# Side-chain swaps in an antibody Fv against ribosomal protein bS16

This site on bacterial small ribosomal subunit protein bS16 poses a mixed chemical problem. Its largely helical surface places methionines and other nonpolar groups among acidic and basic residues, so a binder must cover the former while accommodating both kinds of charge. All structures and outcomes here are computed predictions, with no assay behind them.

Target: MSVKLRLTRMGNKKRSFFRIVATNTASRRDGRPLEFLGYYNPQVSPADIKIDTDKVQKWMDLGAEMSDTVRSLMKQYAKKADA

Starting Fv: VH: EVQLQQSGPELVKPGASVKMSCKASGYTFTYFDMHWVKQKPGQGLEWIGFIDPYKGSTKYNEKFKGKATLTSDKSSSTAYMELSSLTSKDSAVYYCARASIFSPTLGYWGQGTTLTVSS VL: DVLMTQTPLSLPVSLGDQASISCRSSQSLPNSNPFRGVEWYLQKPGQSPKLLIYKASNRASGVPDRFSGSGSGTDFTLKISRVEAEDLGVYYCFQDLQTPYTFGGGTKLEIK

Predicted complex (target, then binder):
């Protein structure tokens, strides 16, 4: 089983809000996620990002892949803590 | 299973340079920073710096700037450290260690590379 | 640079005793960063260091619950509730809040 961390859109085009989820790679966006990992709200400035880092680390230790967008969010979130 | 396999021991003369390697397996190499740590015989641990293998960017302990150069090769999943202008003070065991995504928490360590600098 | 001062340098114990190791930082290490904090590593003879505790009090995967970490500001403590033979070795604290990241000088846990 291959796992990927990705965003799923919540809300609509005008007010996008995203969940960060672990999914089976074979699943499409409407498949049930394996686990909720956090959210990304780009509608505020600066963007509101919340991540359950222990859950993310667990999946990454199991060999999960990340979408490019999730990789970018993880780096942004880690740097936010330095400010 | 995450593994970090370091290159074998080195015996070198003062003034030379050495390049040691740390080959990663069991995870996606570009997702995690790789750190390097020095341990002199019978002494404590000293942080050298890290490389982000996705961007190739580095951060060094100021004490090691000009001494250590960190590089990586994405295609072979290998991080490298070159030490230049070697003296007896550089004799130590050198470790690579993988950070977590969110912090310099060093959860996985290589077995160490022993460097001996002798006249 | 943040200096991490460990005490004691050597800690002789009997098996089954409680052990307590102190680490003091030269600057306050605020817990405003939710991902970082003082860490503890054990290095057994002939082995690489192994992570025990991160973010001051979180046990790493596979670490027995007899290990606990605590502290904030400048004072951090690692406790071992019942020392076993496999716990012997050198313990290092580590701060990851400011570069250069720094280790304490080490505490050798050994049998009396």
């Amino acid at each position: 089983m291959s796992v990927k961390l990705r965003l799923t859109r919540m809300g609509n085009k005008k007010r996008s809000f995203f969940r960060i989820v672990a999914t089976n790679t074979a699943s499409r966006r409407d498949g049930r996620p394996l686990e909720f990992l956090g959210y990304y709200n780009p509608q505020v400035s600066p963007a509101d990002i919340k991540i359950d880092t222990d859950k993310v680390q667990k999946w990454m230790d199991l060999g999960a892949e990340m979408s490019d967008t999730v990789r970018s969010l993880m780096k942004q979130y880690a740097k936010k803590a330095d400010a | 299973e995450v593994q970090l396999q370091q290159s074998g021991p080195e015996l070198v003369k003062p003034g030379a340079s050495v390049k040691m390697s740390c080959k990663a397996s069991g995870y996606t190499f570009t997702y995690f920073d790789m750190h390097w740590v020095k341990q002199k015989p019978g002494q404590g641990l000293e942080w050298i710096g890290f490389i982000d293998p996705y961007k190739g960017s580095t951060k060094y302990n100021e004490k090691f700037k000009g001494k250590a150069t960190l590089t990586s090769d994405k295609s072979s999943s290998t991080a490298y450290m070159e030490l230049s202008s070697l003296t007896s003070k550089d004799s130590a065991v050198y470790y690579c260690a993988r950070a977590s995504i969110f912090s310099p928490t060093l959860g996985y360590w290589g077995q160490g590379t022993t460097l001996t600098v002798s006249s | 640079d943040v200096l991490m001062t460990q005490t004691p340098l050597s800690l002789p114990v009997s098996l089954g005793d409680q052990a307590s190791i102190s680490c003091r930082s030269s600057q306050s290490l605020p817990n405003s960063n939710p991902f970082r904090g003082v860490e503890w590593y054990l290095q057994k003879p002939g082995q690489s260091p192994k992570l025990l505790i991160y973010k001051a009090s979180n046990r790493a995967s596979g670490v027995p619950d007899r290990f606990s970490g605590s502290g904030s500001g400048t004072d951090f403590t690692l406790k071992i509730s019942r020392v076993e033979a496999e716990d012997l070795g050198v313990y290092y604290c580590f701060q990851d809040l400011q570069t250069p990241y720094t280790f304490g000088g080490g505490t050798k846990l050994e049998i009396k």

Numbering is sequential along each chain. Each candidate is built on and compared with the incumbent, the best design so far.

## Heavy-chain Y31R + T105G

Heavy-chain Y31 packs against target M60, E65, M66 and R71, hydrogen-bonding to E65 and the M66 backbone; T105 has no steady contact. The pair is predicted to destabilize the complex. No reliable pose emerges. Arginine may fit poorly beside target R71, although glycine could also loosen CDR-H3.

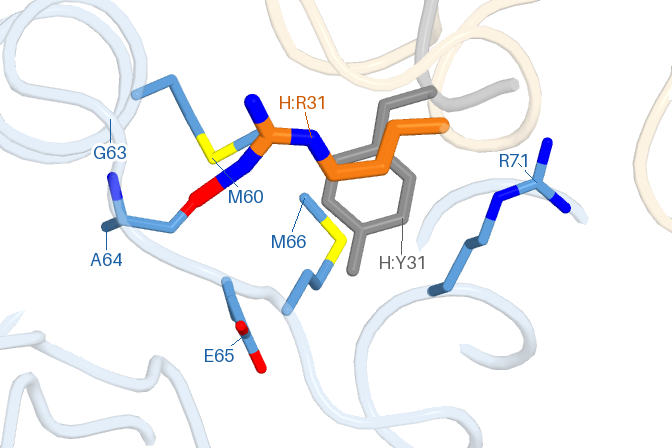
Heavy-chain Y31R near target M60, E65, M66 and R71, with the old side chain gray, the new one orange and target residues blue. Throughout, dashed lines are the polar contacts of just the one model drawn; the text goes by what most predictions agree on, which may be fewer bonds.

## Heavy-chain F102G + light-chain N33G

Heavy-chain F102, in CDR-H3, lies against target I51, T53, V56, M74 and Y77. Light-chain N33 packs and hydrogen-bonds with target A81. The swaps are predicted to be tolerated, without displacing the incumbent. Both glycines only graze the target, while heavy-chain I101 reaches V56 and light-chain P34 reaches K80, perhaps compensating.

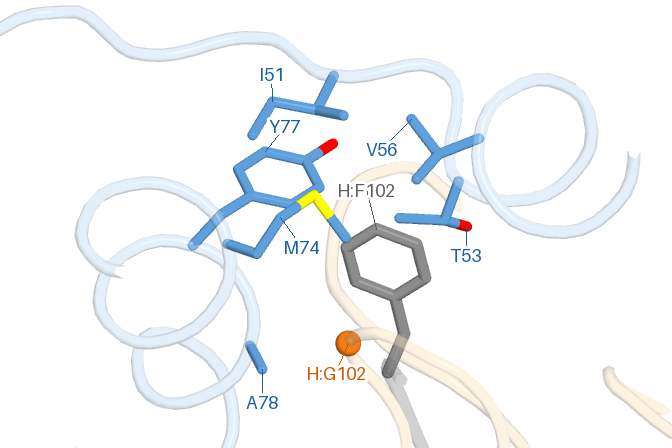
Heavy-chain F102G beside target V56, M74 and Y77.

## Heavy-chain F102T + light-chain F35V + R36Y

Heavy-chain F102 and light-chain F35 both cover target T53 and Y77, and light-chain R36 forms a salt bridge with target D82. This candidate is predicted to be damaging. Its placement is uncertain; losing two rings and a charge pair together may be too much.

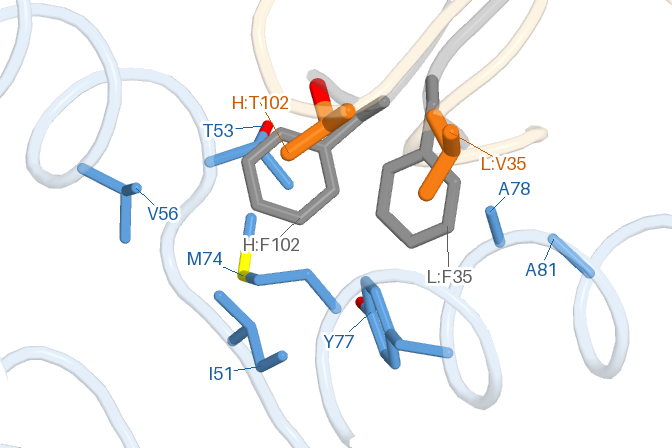
Heavy-chain F102T and light-chain F35V near target T53, Y77 and A81.

## Heavy-chain I101Y + F102Y + light-chain K55Q

Heavy-chain I101 packs against target M60 and M74 and makes a backbone hydrogen bond to Q57, next to the F102 patch. Light-chain K55 brushes target T53 and D54. The combination is predicted to destabilize the complex. Without a dependable pose, crowding by the tyrosines is only a possible cause.

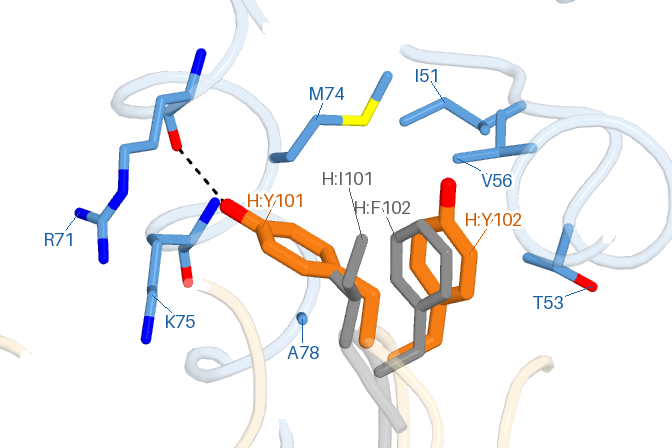
Heavy-chain I101Y and F102Y near target V56, M74 and K75.

## Light-chain R36H + K55H

Light-chain R36 pairs with target D82, and K55 lies near target D54. Two histidines here are predicted to be damaging. The geometry is unresolved, but histidine is shorter and mostly neutral, so it probably complements these acids less well.

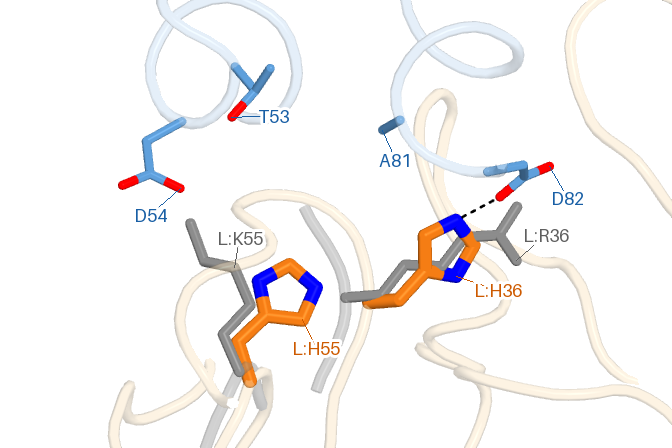
Light-chain R36H and K55H near target D54 and D82.

## Heavy-chain R98L + S100Q + F102Q

Heavy-chain R98 forms a salt bridge with target D61, S100 skims Q57, and F102 covers the patch around V56. The triple swap is predicted to destabilize the complex. No convincing arrangement results. Leucine cannot replace the charge pair, a plausible but unisolated cause.

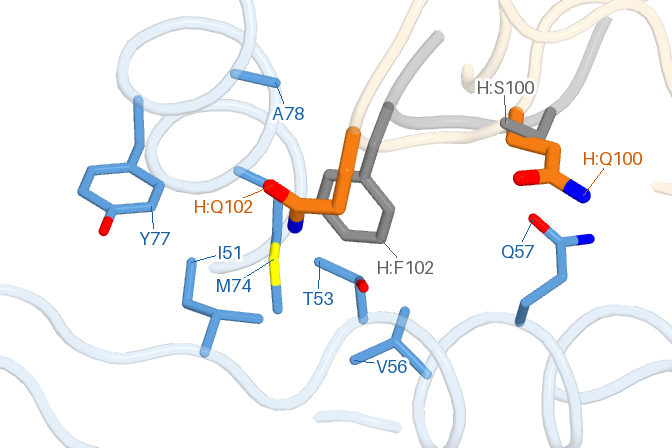
Heavy-chain S100Q and F102Q near target V56, Q57 and M74.

## Heavy-chain K55D + I101L

Heavy-chain K55, in CDR-H2, sits close to the like-charged target K79, while I101 contacts Q57, M60 and M74. The pair is predicted to stabilize the complex and becomes the incumbent. Heavy-chain D55 has no steady partner, and L101 packs against target M66 and M74. Target R71 trades packing with heavy-chain Y31 for a salt bridge to D52 and a hydrogen bond to the T30 backbone. Relieved repulsion, better nonpolar fit or both could account for the gain.

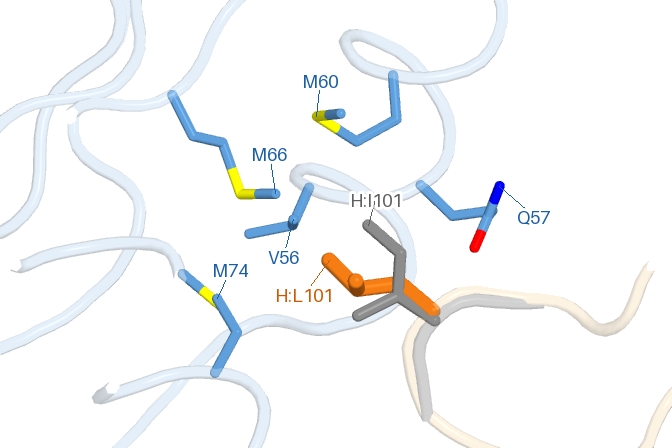
Heavy-chain I101L among target M60, M66 and M74.

## Heavy-chain Y54F + F102L

Heavy-chain Y54 rests against target R71, and the F102 patch now includes target A78. These conservative swaps are predicted to be severely damaging. No trustworthy pose is available to show whether the missing hydroxyl or the missing ring matters.

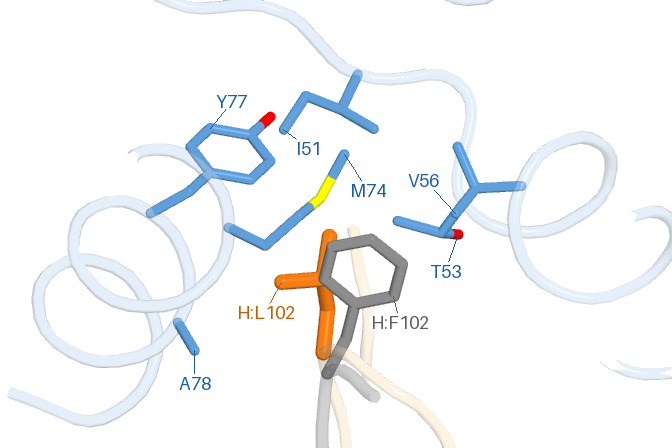
Heavy-chain F102L beside target V56, M74, Y77 and A78.

## Heavy-chain T28N + light-chain Y101P

Heavy-chain T28 lightly touches target E65, as light-chain Y101 does target D82. The candidate is predicted to be tolerated and is not retained. Heavy-chain N28 hydrogen-bonds to E65, but T30 loses its bond to R71 and light-chain P101 makes no steady contact. These peripheral changes may cancel.

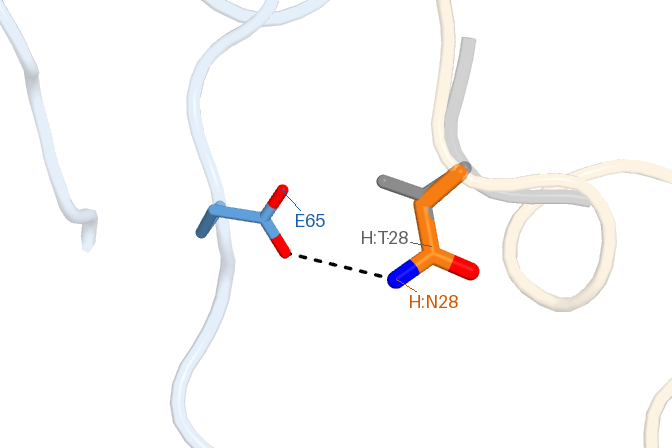
Heavy-chain T28N beside target E65.

## Heavy-chain D52M + F102Y

Heavy-chain D52 bridges target R71 and K75, while F102 occupies its largely nonpolar patch. Together the swaps are predicted to destabilize the complex sharply. The pose is undetermined. Methionine would leave two basic groups without this partner, and the tyrosine hydroxyl may add a burial cost.

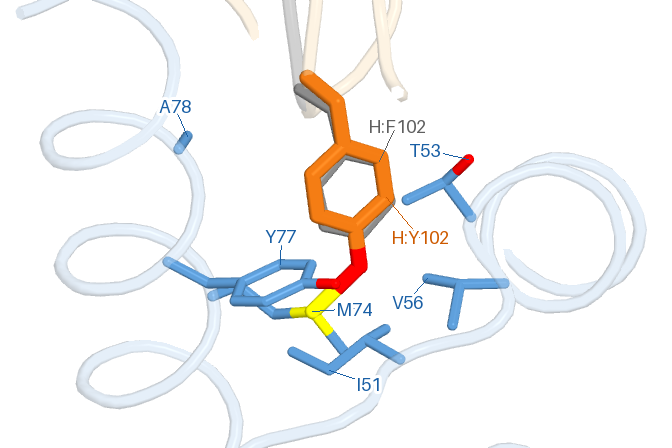
Heavy-chain F102Y beside target V56, M74 and Y77.

## Heavy-chain Y31W + D33T

In CDR-H1, heavy-chain Y31 packs and hydrogen-bonds around target E65 and M66, and D33 pairs with target K75. This candidate is predicted to be highly damaging. It has no well-defined pose; tryptophan may not reproduce the tyrosine's bonds, and threonine removes a charge.

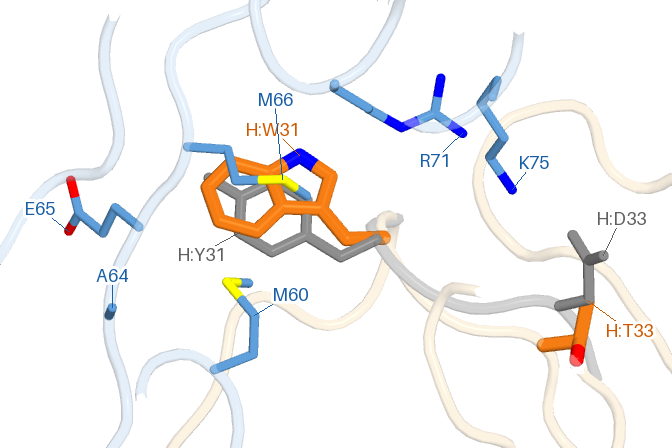
Heavy-chain Y31W and D33T near target E65, M66 and K75.

## Heavy-chain S100T + L101T

Heavy-chain S100 skims target Q57, and L101 covers M66 and M74. The threonines are predicted to destabilize the complex. Heavy-chain T100 still only grazes Q57, while T101 hydrogen-bonds to it and keeps M74 but loses M66. The added polar bonding apparently does not repay the lost nonpolar contact.

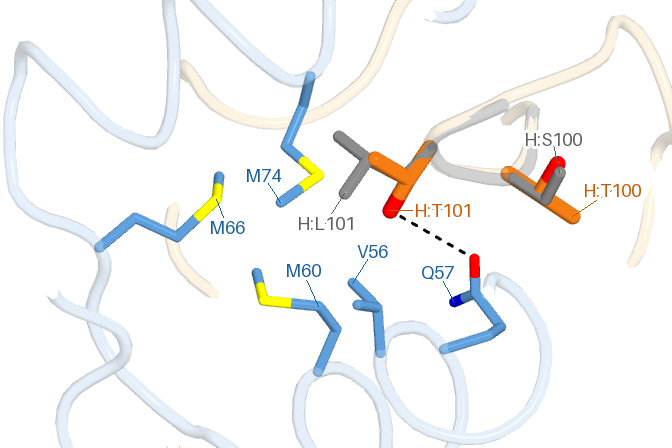
Heavy-chain S100T and L101T near target Q57, M66 and M74.

## Heavy-chain F32L + S100F

Heavy-chain F32 packs against target M60, whereas S100 hardly reaches Q57. The pair is predicted to be strongly advantageous and becomes the incumbent. Heavy-chain L32 has no steady contact, but F100 packs against Q57 and Y108 against D61, and light-chain Y54 hydrogen-bonds to target D54. Heavy-chain D33 loses target K75, and F102 loses I51. Better coverage of the Q57 helix may explain the gain, though neither swap is tested alone.

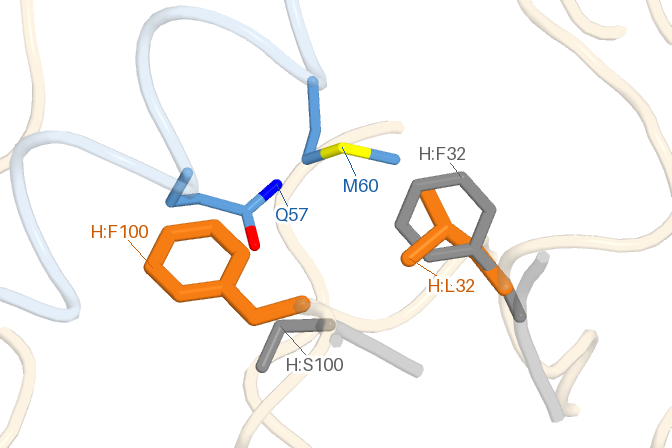
Heavy-chain F32L and S100F near target Q57 and M60.

## Heavy-chain T28N + F100D

In this incumbent, heavy-chain T28 hydrogen-bonds to target E65 and F100 lies against Q57. The swaps are predicted to be damaging. Heavy-chain N28 has no steady contact, while D100 still meets Q57. A carboxylate may be unwelcome on a helix that also carries target D54 and D61.

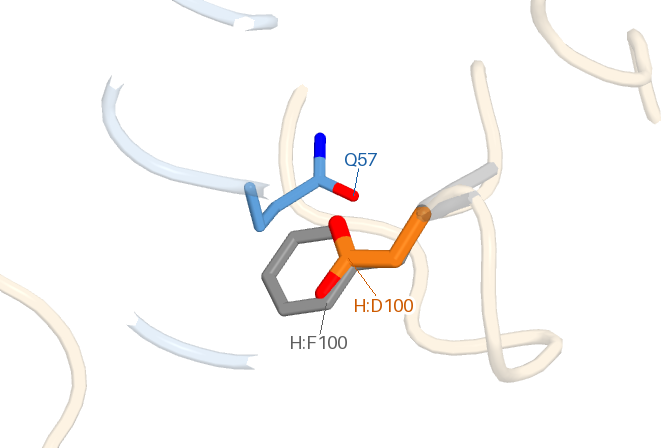
Heavy-chain F100D beside target Q57.

## Heavy-chain T28N + F100H

The same heavy-chain positions change, with T28 initially bonded to target E65 and F100 packed against Q57. This pair is predicted to be tolerated, and the incumbent stays. Heavy-chain N28 and H100 preserve both contacts. Only position 100 differs from the preceding candidate, suggesting that a ring suits it better than a small acid.

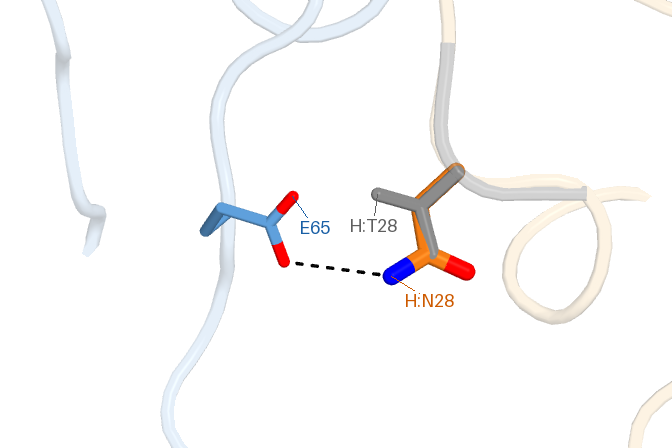
Heavy-chain T28N beside target E65.

## Heavy-chain T28N + T30I + F100H

The swaps at heavy-chain T28 and F100, partners of target E65 and Q57, are joined by one at T30, which grazes target R71. The candidate is predicted to stabilize the complex and becomes the incumbent. Heavy-chain H100 keeps Q57, N28 only brushes target G63, A64 and E65, and I30 has no steady contact. Heavy-chain Y54 gains a hydrogen bond to target D68, while Y31 loses its bond to E65. Comparison with the preceding candidate credits T30I in this background, perhaps through a loop shift, since direct contacts do not explain it.

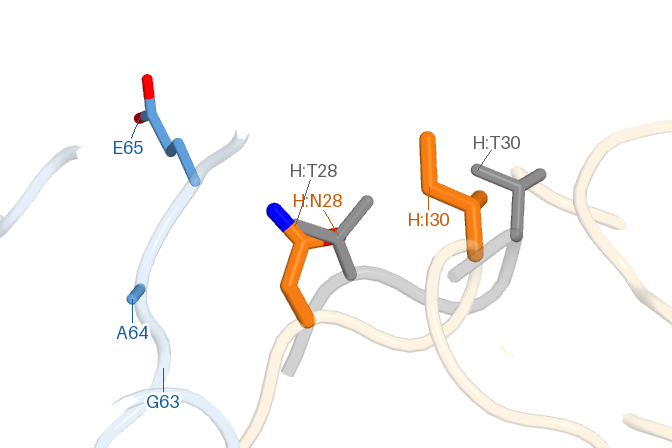
Heavy-chain T28N and T30I near target G63, A64 and E65.

## What the predictions favor

This last candidate is the best overall. It carries heavy-chain T28N + T30I + F32L + K55D + S100H + I101L and is predicted to be far better than the start, with a confidently modelled interface.

Final Fv: VH: EVQLQQSGPELVKPGASVKMSCKASGYNFIYLDMHWVKQKPGQGLEWIGFIDPYDGSTKYNEKFKGKATLTSDKSSSTAYMELSSLTSKDSAVYYCARAHLFSPTLGYWGQGTTLTVSS VL: DVLMTQTPLSLPVSLGDQASISCRSSQSLPNSNPFRGVEWYLQKPGQSPKLLIYKASNRASGVPDRFSGSGSGTDFTLKISRVEAEDLGVYYCFQDLQTPYTFGGGTKLEIK

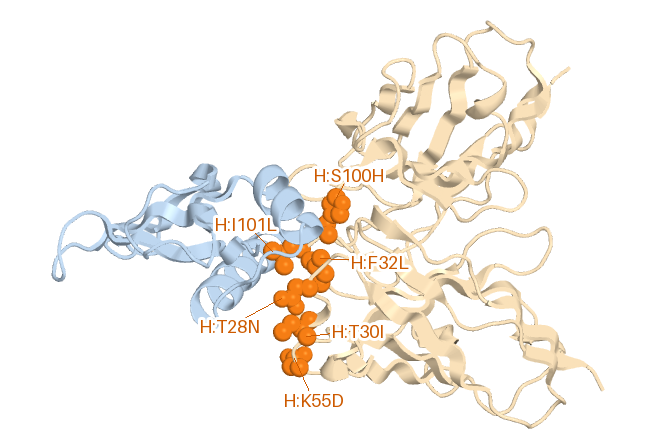
The final complex, with the target pale blue, the binder pale orange and side chains differing from the start as orange spheres.

The predictions favor a ring at heavy-chain 100 against target Q57 and an aliphatic residue at 101 against M66 and M74. Heavy-chain Y31 covers target M60, E65 and M66, and Y54 meets D68 and R71. Heavy-chain F102 and light-chain F35 share target T53 and Y77, although one candidate with glycine at 102 is tolerated.

Around this packing, the favored design matches charges: heavy-chain D52 with target R71, heavy-chain R98 with target D61, and light-chain R36 with target D82. Every candidate that replaces one of these is predicted to be damaging, though always alongside other swaps. The predictions argue against an acid at heavy-chain 100 and, more tentatively, against a small polar residue at 101 or a positive charge at heavy-chain 55 near target K79.